The target is peptidyl-prolyl cis-trans isomerase C: MFKTAAAVHILVKHKEQAEDIIKQLNNGANFGALAKRYSSCPSAKKGGDLGEFKRGQMVPQFDKVAFSGELLVPHLVKTKFGWHVVKVLYRT

The starting nanobody, numbered sequentially along its chain, is: EVQLVESGGGLVQPGRSLTLSCAASGFTFSPFEMGWYRQAPGKQRELVAAIFDDDPEYADSVKGRFTISRDNAKNSIYLQMNSLRPEDTALYYCAAIDPDTMRLYWGQGTQVTVSS

Modelled complex:
Amino acid sequence: MFKTAAAVHILVKHKEQAEDIIKQLNNGANFGALAKRYSSCPSAKKGGDLGEFKRGQMVPQFDKVAFSGELLVPHLVKTKFGWHVVKVLYRT
Amino acid sequence: EVQLVESGGGLVQPGRSLTLSCAASGFTFSPFEMGWYRQAPGKQRELVAAIFDDDPEYADSVKGRFTISRDNAKNSIYLQMNSLRPEDTALYYCAAIDPDTMRLYWGQGTQVTVSS
């Protein structure tokens, strides 16, 4: 169905940090600003931007959220790198 | 360009051992999470073992029988497979996850067949 998606993310070490970030986002905080402040991933300097990707190009946990999750809301995702707050921007 | 080349597959009898190797090139190896996945006929691809920062993880079905290891100097990972069973028969893939982009890269796979 959908072949392409775009997403932003924030990577933190602890689940509690990710949950707090989700609370701030739900209260209207800017995703990019929180990414620059808290994310340990190099994408932080680009507001957490992961760019556009095709189905199957990302780690399975991201792929599932990107193509099945609700758009424009924060999702909590665990990887070996830590805890991610992922927001899917669009699908095409 | 990320390249992953698996080797070491083959036909073996139940109870025997195999070692799989994956040689990586085209990227800075040490910060990536590396792993082995497998796909049996008619099944979805599943995680077998992964390693990040010297911390291995195993699927329950292979714990105690399989060991993943990593050699950053050789840009390689290995899978020691002991006490092989017919249900371990699958195409085994090397995988790499880029921590900067969350992108997943695959090798072409090496076939392991466990049969009498």

Every verdict on binding rests on a predicted interface, so structures and outcomes alike are computed, not measured.

The first step, D100I in the binder's CDR3, is predicted to destabilize the complex severely. The aspartate rests against target P42, whereas the isoleucine variant cannot be placed reliably on the target. A contact with proline might seem to invite a hydrophobic partner, but the result suggests that a small or polar side chain suits this spot better. The starting design remains the reference, the best design so far and the one to which each change is made.

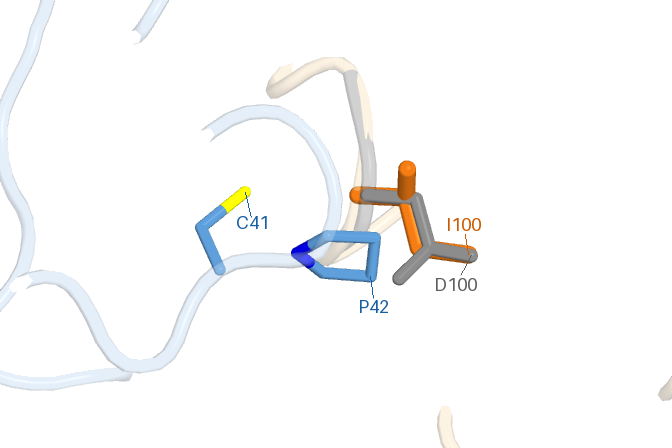
D100I is shown beside target C41 and P42, with the old side chain gray, the new one orange and the target's residues blue. Throughout, dashed lines are the polar contacts of just the one model drawn; some don't hold up in repeat predictions, and the text doesn't count them.

In CDR2, D55Y is predicted to be harmful. Binder D55 has a backbone hydrogen bond to target K80, and with tyrosine the binding geometry becomes uncertain. Removing a negative charge near a lysine is a plausible cause, and the aspartate stays.

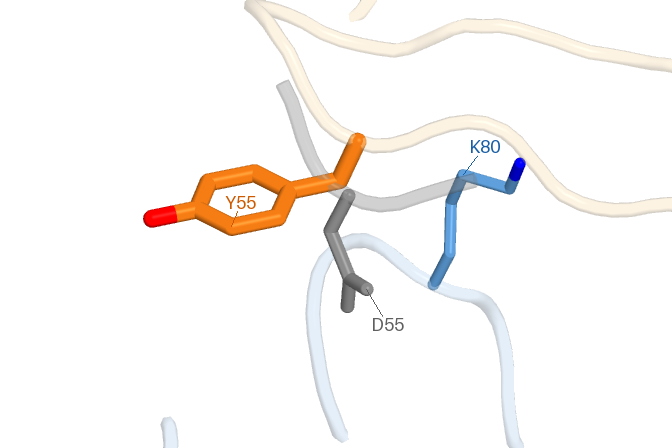
D55Y is shown with target K80.

M102V, in CDR3, is predicted to destabilize the complex. The methionine lies against target H9, F62, F81 and H84, while its backbone forms a hydrogen bond with that of target V59. A long, flexible side chain with a polarizable sulfur fits well among aromatic rings. Valine is short and branched close to the backbone, so it probably cannot reach as far, although there is no dependable model to confirm this. The reference keeps methionine.

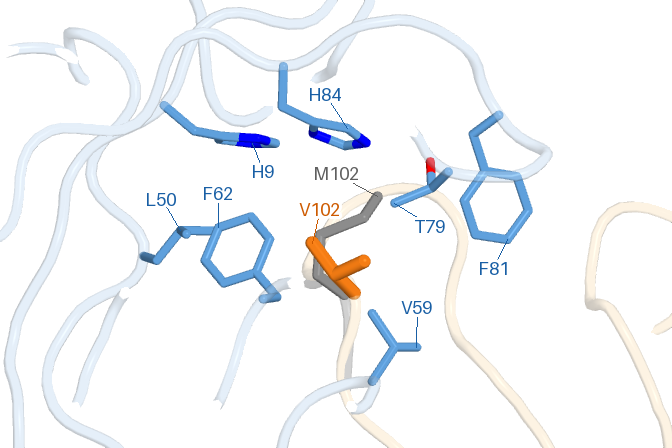
M102V is shown among target residues including H9, V59, F62, F81 and H84.

The CDR2 change A50L is predicted to do harm and is set aside. The alanine has no consistent contact with the target, and the leucine variant has no well-defined placement, so the contacts do not explain the result.

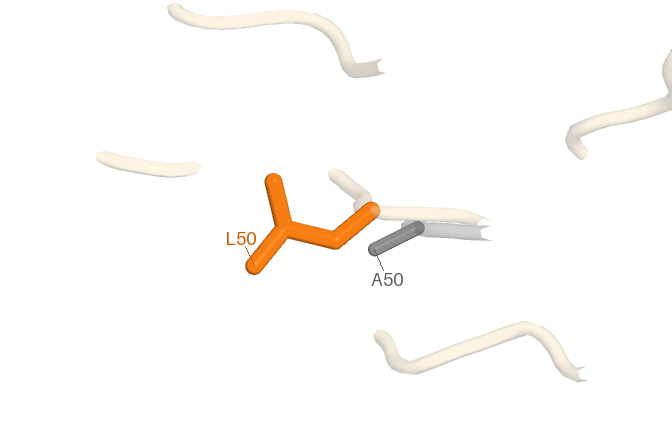
A50L is shown with no target residue close enough to be drawn.

L104I, in CDR3, is predicted to stabilize the complex. Both residues make a backbone-to-backbone hydrogen bond with target Q57, but leucine touches target V59 and P60, whereas isoleucine touches M58 and V59. The side chains are isomers, so the gain presumably comes from shape. Branching nearer the backbone may fit this target loop better or favor an extended main chain. The I104 variant becomes the reference.

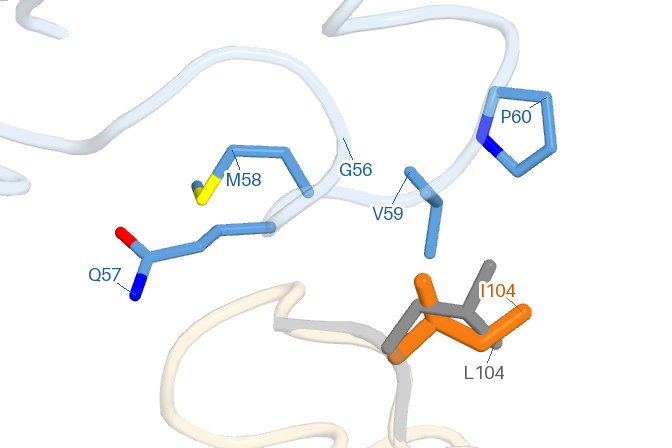
L104I is shown along the target segment from G56 to P60.

Reversing a charge in CDR2 with E57K is predicted to be very harmful. The glutamate lies against target K80 and forms a salt bridge with it, while the lysine variant yields no trustworthy arrangement of the two proteins. An attraction has probably become a repulsion, and the change is dropped.

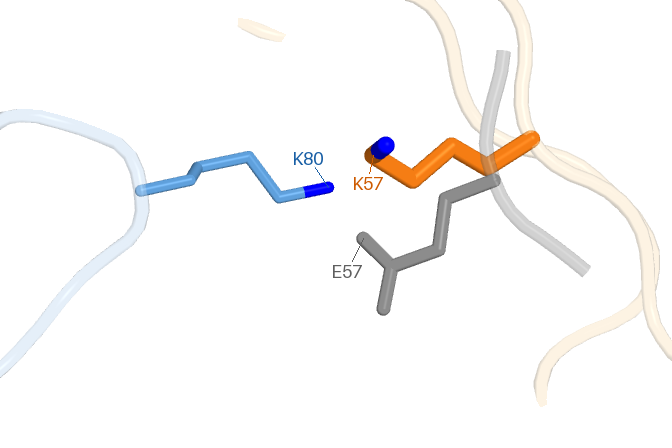
E57K is shown next to target K80.

The next step, F52L in CDR2, is predicted to be helpful. Leucine keeps the contacts that phenylalanine makes with target K80 and F81, so an aromatic ring appears unnecessary here. Nearby, binder E57 stops packing against K80 but retains its salt bridge. The smaller hydrophobic side chain may let the loop settle more comfortably around the lysine, though the contacts do not establish this. L52 joins I104 in the reference.

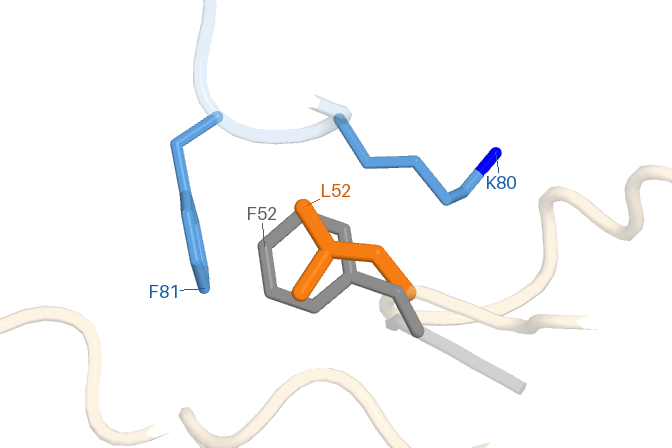
F52L is shown with target K80 and F81.

Repeated on this new reference, D55Y is again predicted to destabilize the complex. Here the aspartate has both a backbone hydrogen bond and a salt bridge to target K80. Tyrosine preserves the hydrogen bond but loses the salt bridge, which points to the charge as the useful feature. D55 is retained.

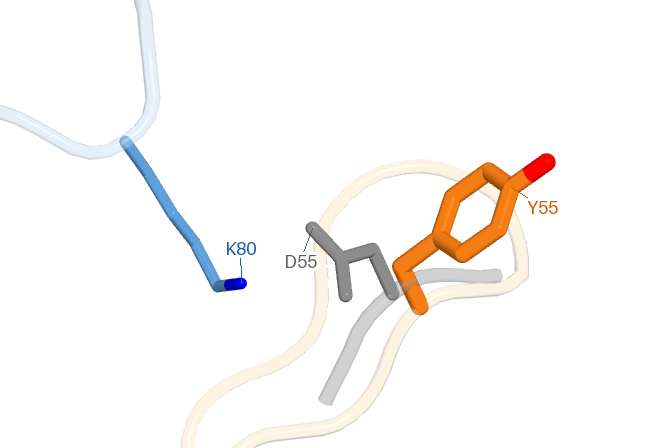
D55Y is shown in this step's model, beside target K80.

Shortening a CDR2 side chain with E57D is predicted to stabilize the complex. Either acid forms a salt bridge with target K80, so the contacts alone do not separate them. Aspartate has one methylene group fewer and may hold its carboxylate in place with less loss of freedom. D57 is carried forward along with L52 and I104.

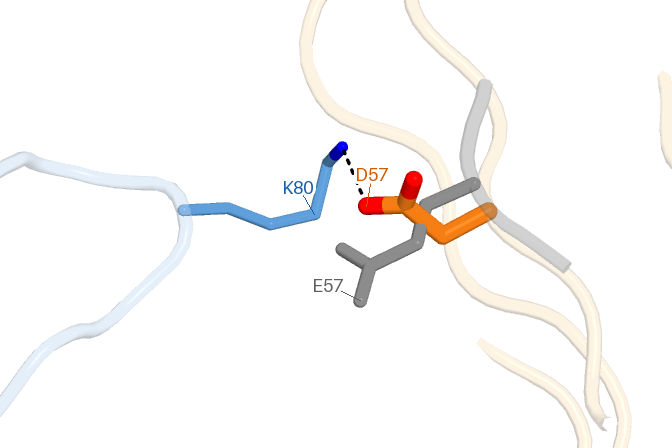
E57D is shown with target K80.

D100Y, in CDR3, is predicted to be strongly harmful. Tyrosine still meets target P42, and binder R103 even gains a hydrogen bond to the backbone of target L50. These contacts do not account for the loss, which may instead reflect the added bulk or the missing carboxylate. The reference is unchanged.

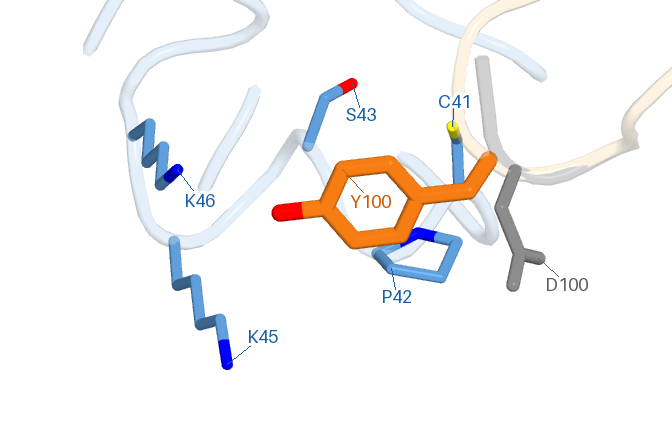
D100Y is shown near target C41, P42, S43, K45 and K46.

At the neighboring binder position, P99D is predicted to destabilize the complex greatly and is not kept. The proline sits against target F81, and with aspartate the binder's position becomes unclear. Proline offers an aromatic ring a compact nonpolar surface and also restricts the shape of its own loop. Aspartate probably gives up both advantages while bringing a charge to a hydrophobic patch.

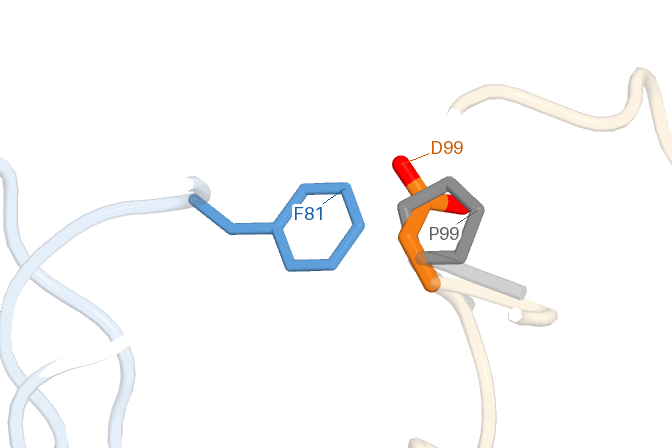
P99D is shown beside target F81.

A nonpolar replacement at the same site, P99L, is also predicted to be very harmful. Leucine maintains the contact with target F81, but binder L52 loses its contact with target K80, and binder D55 loses both its hydrogen bond and its salt bridge to that lysine. A new salt bridge from binder E33 to K80 and new packing of binder M102 against target V59 do not compensate. Proline stays, and its particular shape seems to matter beyond its hydrophobicity, with effects reaching CDR2.

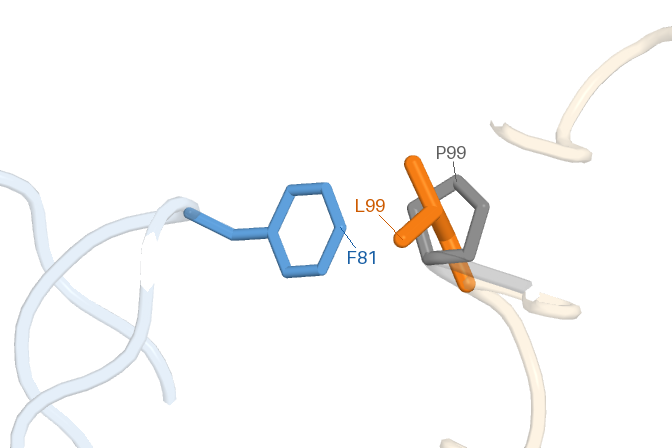
P99L is shown with target F81.

For D57K in CDR2, the prediction is a large destabilization. The aspartate's salt bridge to target K80 cannot be made by a lysine, and no convincing bound structure emerges. Together with E57K, this suggests that the sign of the charge is essential here, while side-chain length fine-tunes the fit. D57 remains.

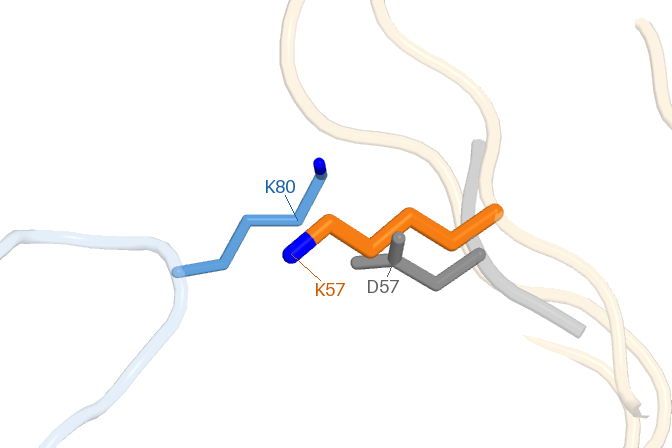
D57K is shown next to target K80.

The CDR1 change F32Y is predicted to be harmless, with no clear benefit either. Neither ring makes a lasting contact with the target, so the added hydroxyl presumably has little to act on. The reference keeps phenylalanine.

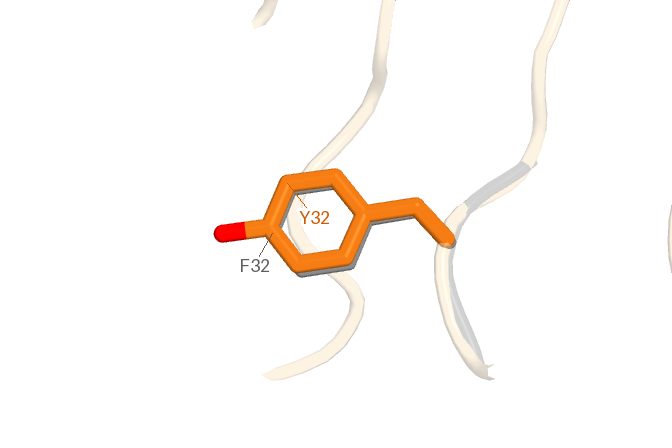
F32Y is shown without target residues, none being near enough to draw.

I51E, in CDR2, is predicted to leave stability about the same and is not adopted. Both isoleucine and glutamate only graze target K80. Mere proximity to the lysine is apparently not enough for an acid to help, since this one forms no salt bridge.

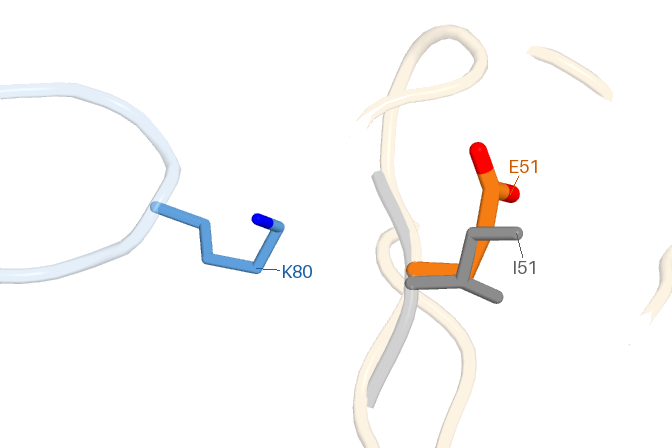
I51E is shown with target K80.

Back in CDR3, D100W is predicted to destabilize the complex sharply. Tryptophan retains the contact with target P42 and binder R103 gains one with target Q57, but binder M102 no longer packs against target H9. Isoleucine, tyrosine and tryptophan are all bulkier than aspartate and all uncharged, so their shared outcome cannot distinguish a need for small size from a need for charge. The aspartate is kept.

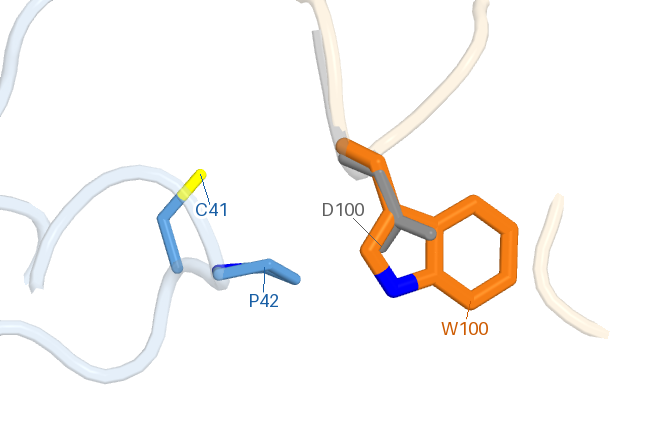
D100W is shown beside target C41 and P42.

T101F, in the same loop, is predicted to be highly harmful. Threonine only brushes target L50 and M58, whereas phenylalanine presses against target L11 and F81, and the binder shifts on the target. Binder P99 now reaches target P42, binder D100 forms a hydrogen bond to target H9, and binder E33 gains a salt bridge to target K80. In exchange, K80 loses its packing with binder E33 and L52 and its backbone hydrogen bond with binder D55. The large ring seems to make room for itself at the expense of a better overall fit, and T101 stays.

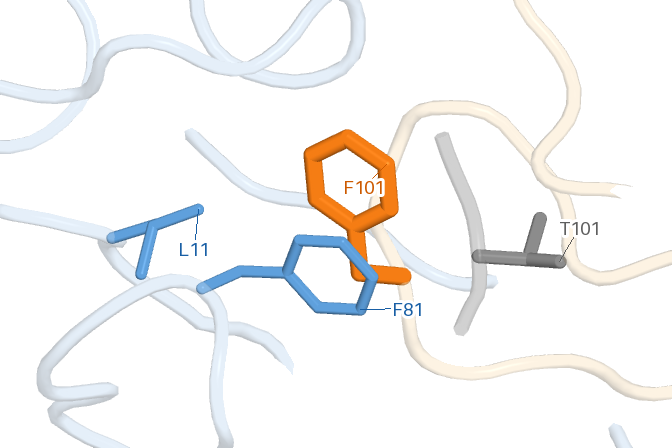
T101F is shown with target L11 and F81, with the old binder laid onto the new pose.

In CDR2, L52Q is predicted to destabilize the complex markedly. Glutamine touches target K80 and F81 just as leucine does, so the difference probably lies in the chemistry of the contact. A polar amide is costly to remove from water and gains little from a phenyl ring or the hydrocarbon stem of a lysine. The reference keeps leucine.

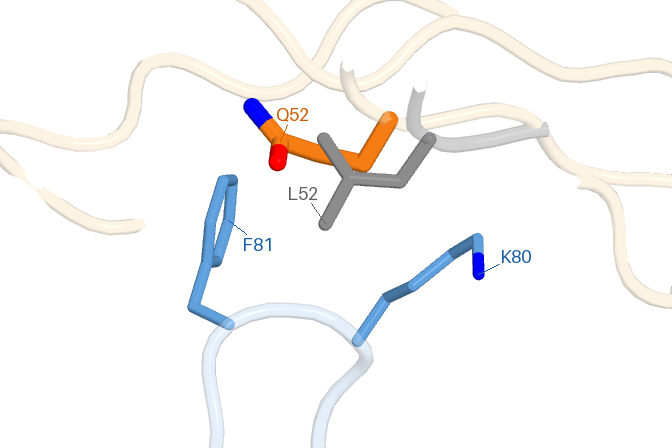
L52Q is shown with target K80 and F81.

The best design of the series carries F52L, E57D and L104I. Its interface is modelled with confidence, and its complex is predicted to be far more stable than that of the starting design. Its sequence is: EVQLVESGGGLVQPGRSLTLSCAASGFTFSPFEMGWYRQAPGKQRELVAAILDDDPDYADSVKGRFTISRDNAKNSIYLQMNSLRPEDTALYYCAAIDPDTMRIYWGQGTQVTVSS

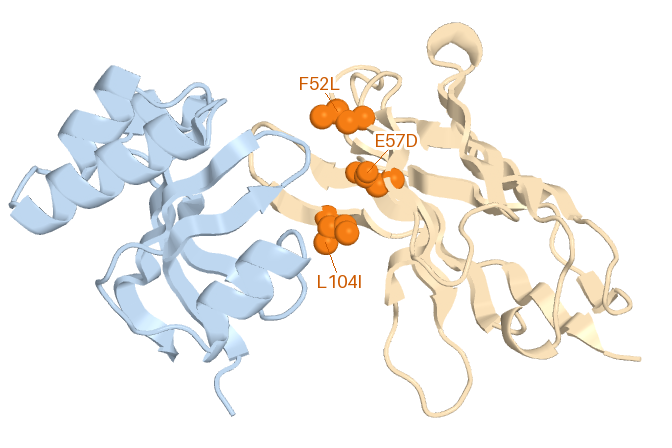
The whole final complex is shown with the target pale blue, the binder pale orange and the side chains that differ from the start as orange spheres.

The predictions favor a binder that meets target K80 with negative charge and the adjoining F81 with nonpolar surface. Aspartates at binder positions 55 and 57 supply the salt bridges, with aspartate preferred to glutamate at 57. Binder E33 and L52 lie against both target residues, and binder I97 and P99 add to the cover of F81. Among the residues tried, position 52 does best with a medium-sized aliphatic side chain and position 99 with proline.

They also favor a CDR3 that pairs its backbone with target Q57 and V59. This loop carries a long, flexible methionine at 102 among the target's aromatic rings and a branched isoleucine at 104, which in the final model touches target M58, V59 and P60. Binder R103 adds hydrogen bonds to target Q57 and the backbone of target E52, and framework Y37 rests against target P60, although these binder positions, like 33 and 97, are untested.

The changes to avoid in the binder, according to the predictions, are a positive charge at 57, loss of the acid at 55, a polar side chain at 52, replacement of P99, a short branched residue at 102, and bulky hydrophobic or aromatic residues in place of A50, D100 or T101. Positions 32 and 51, which have little or no contact with the target, tolerate the changes tried but gain nothing from them.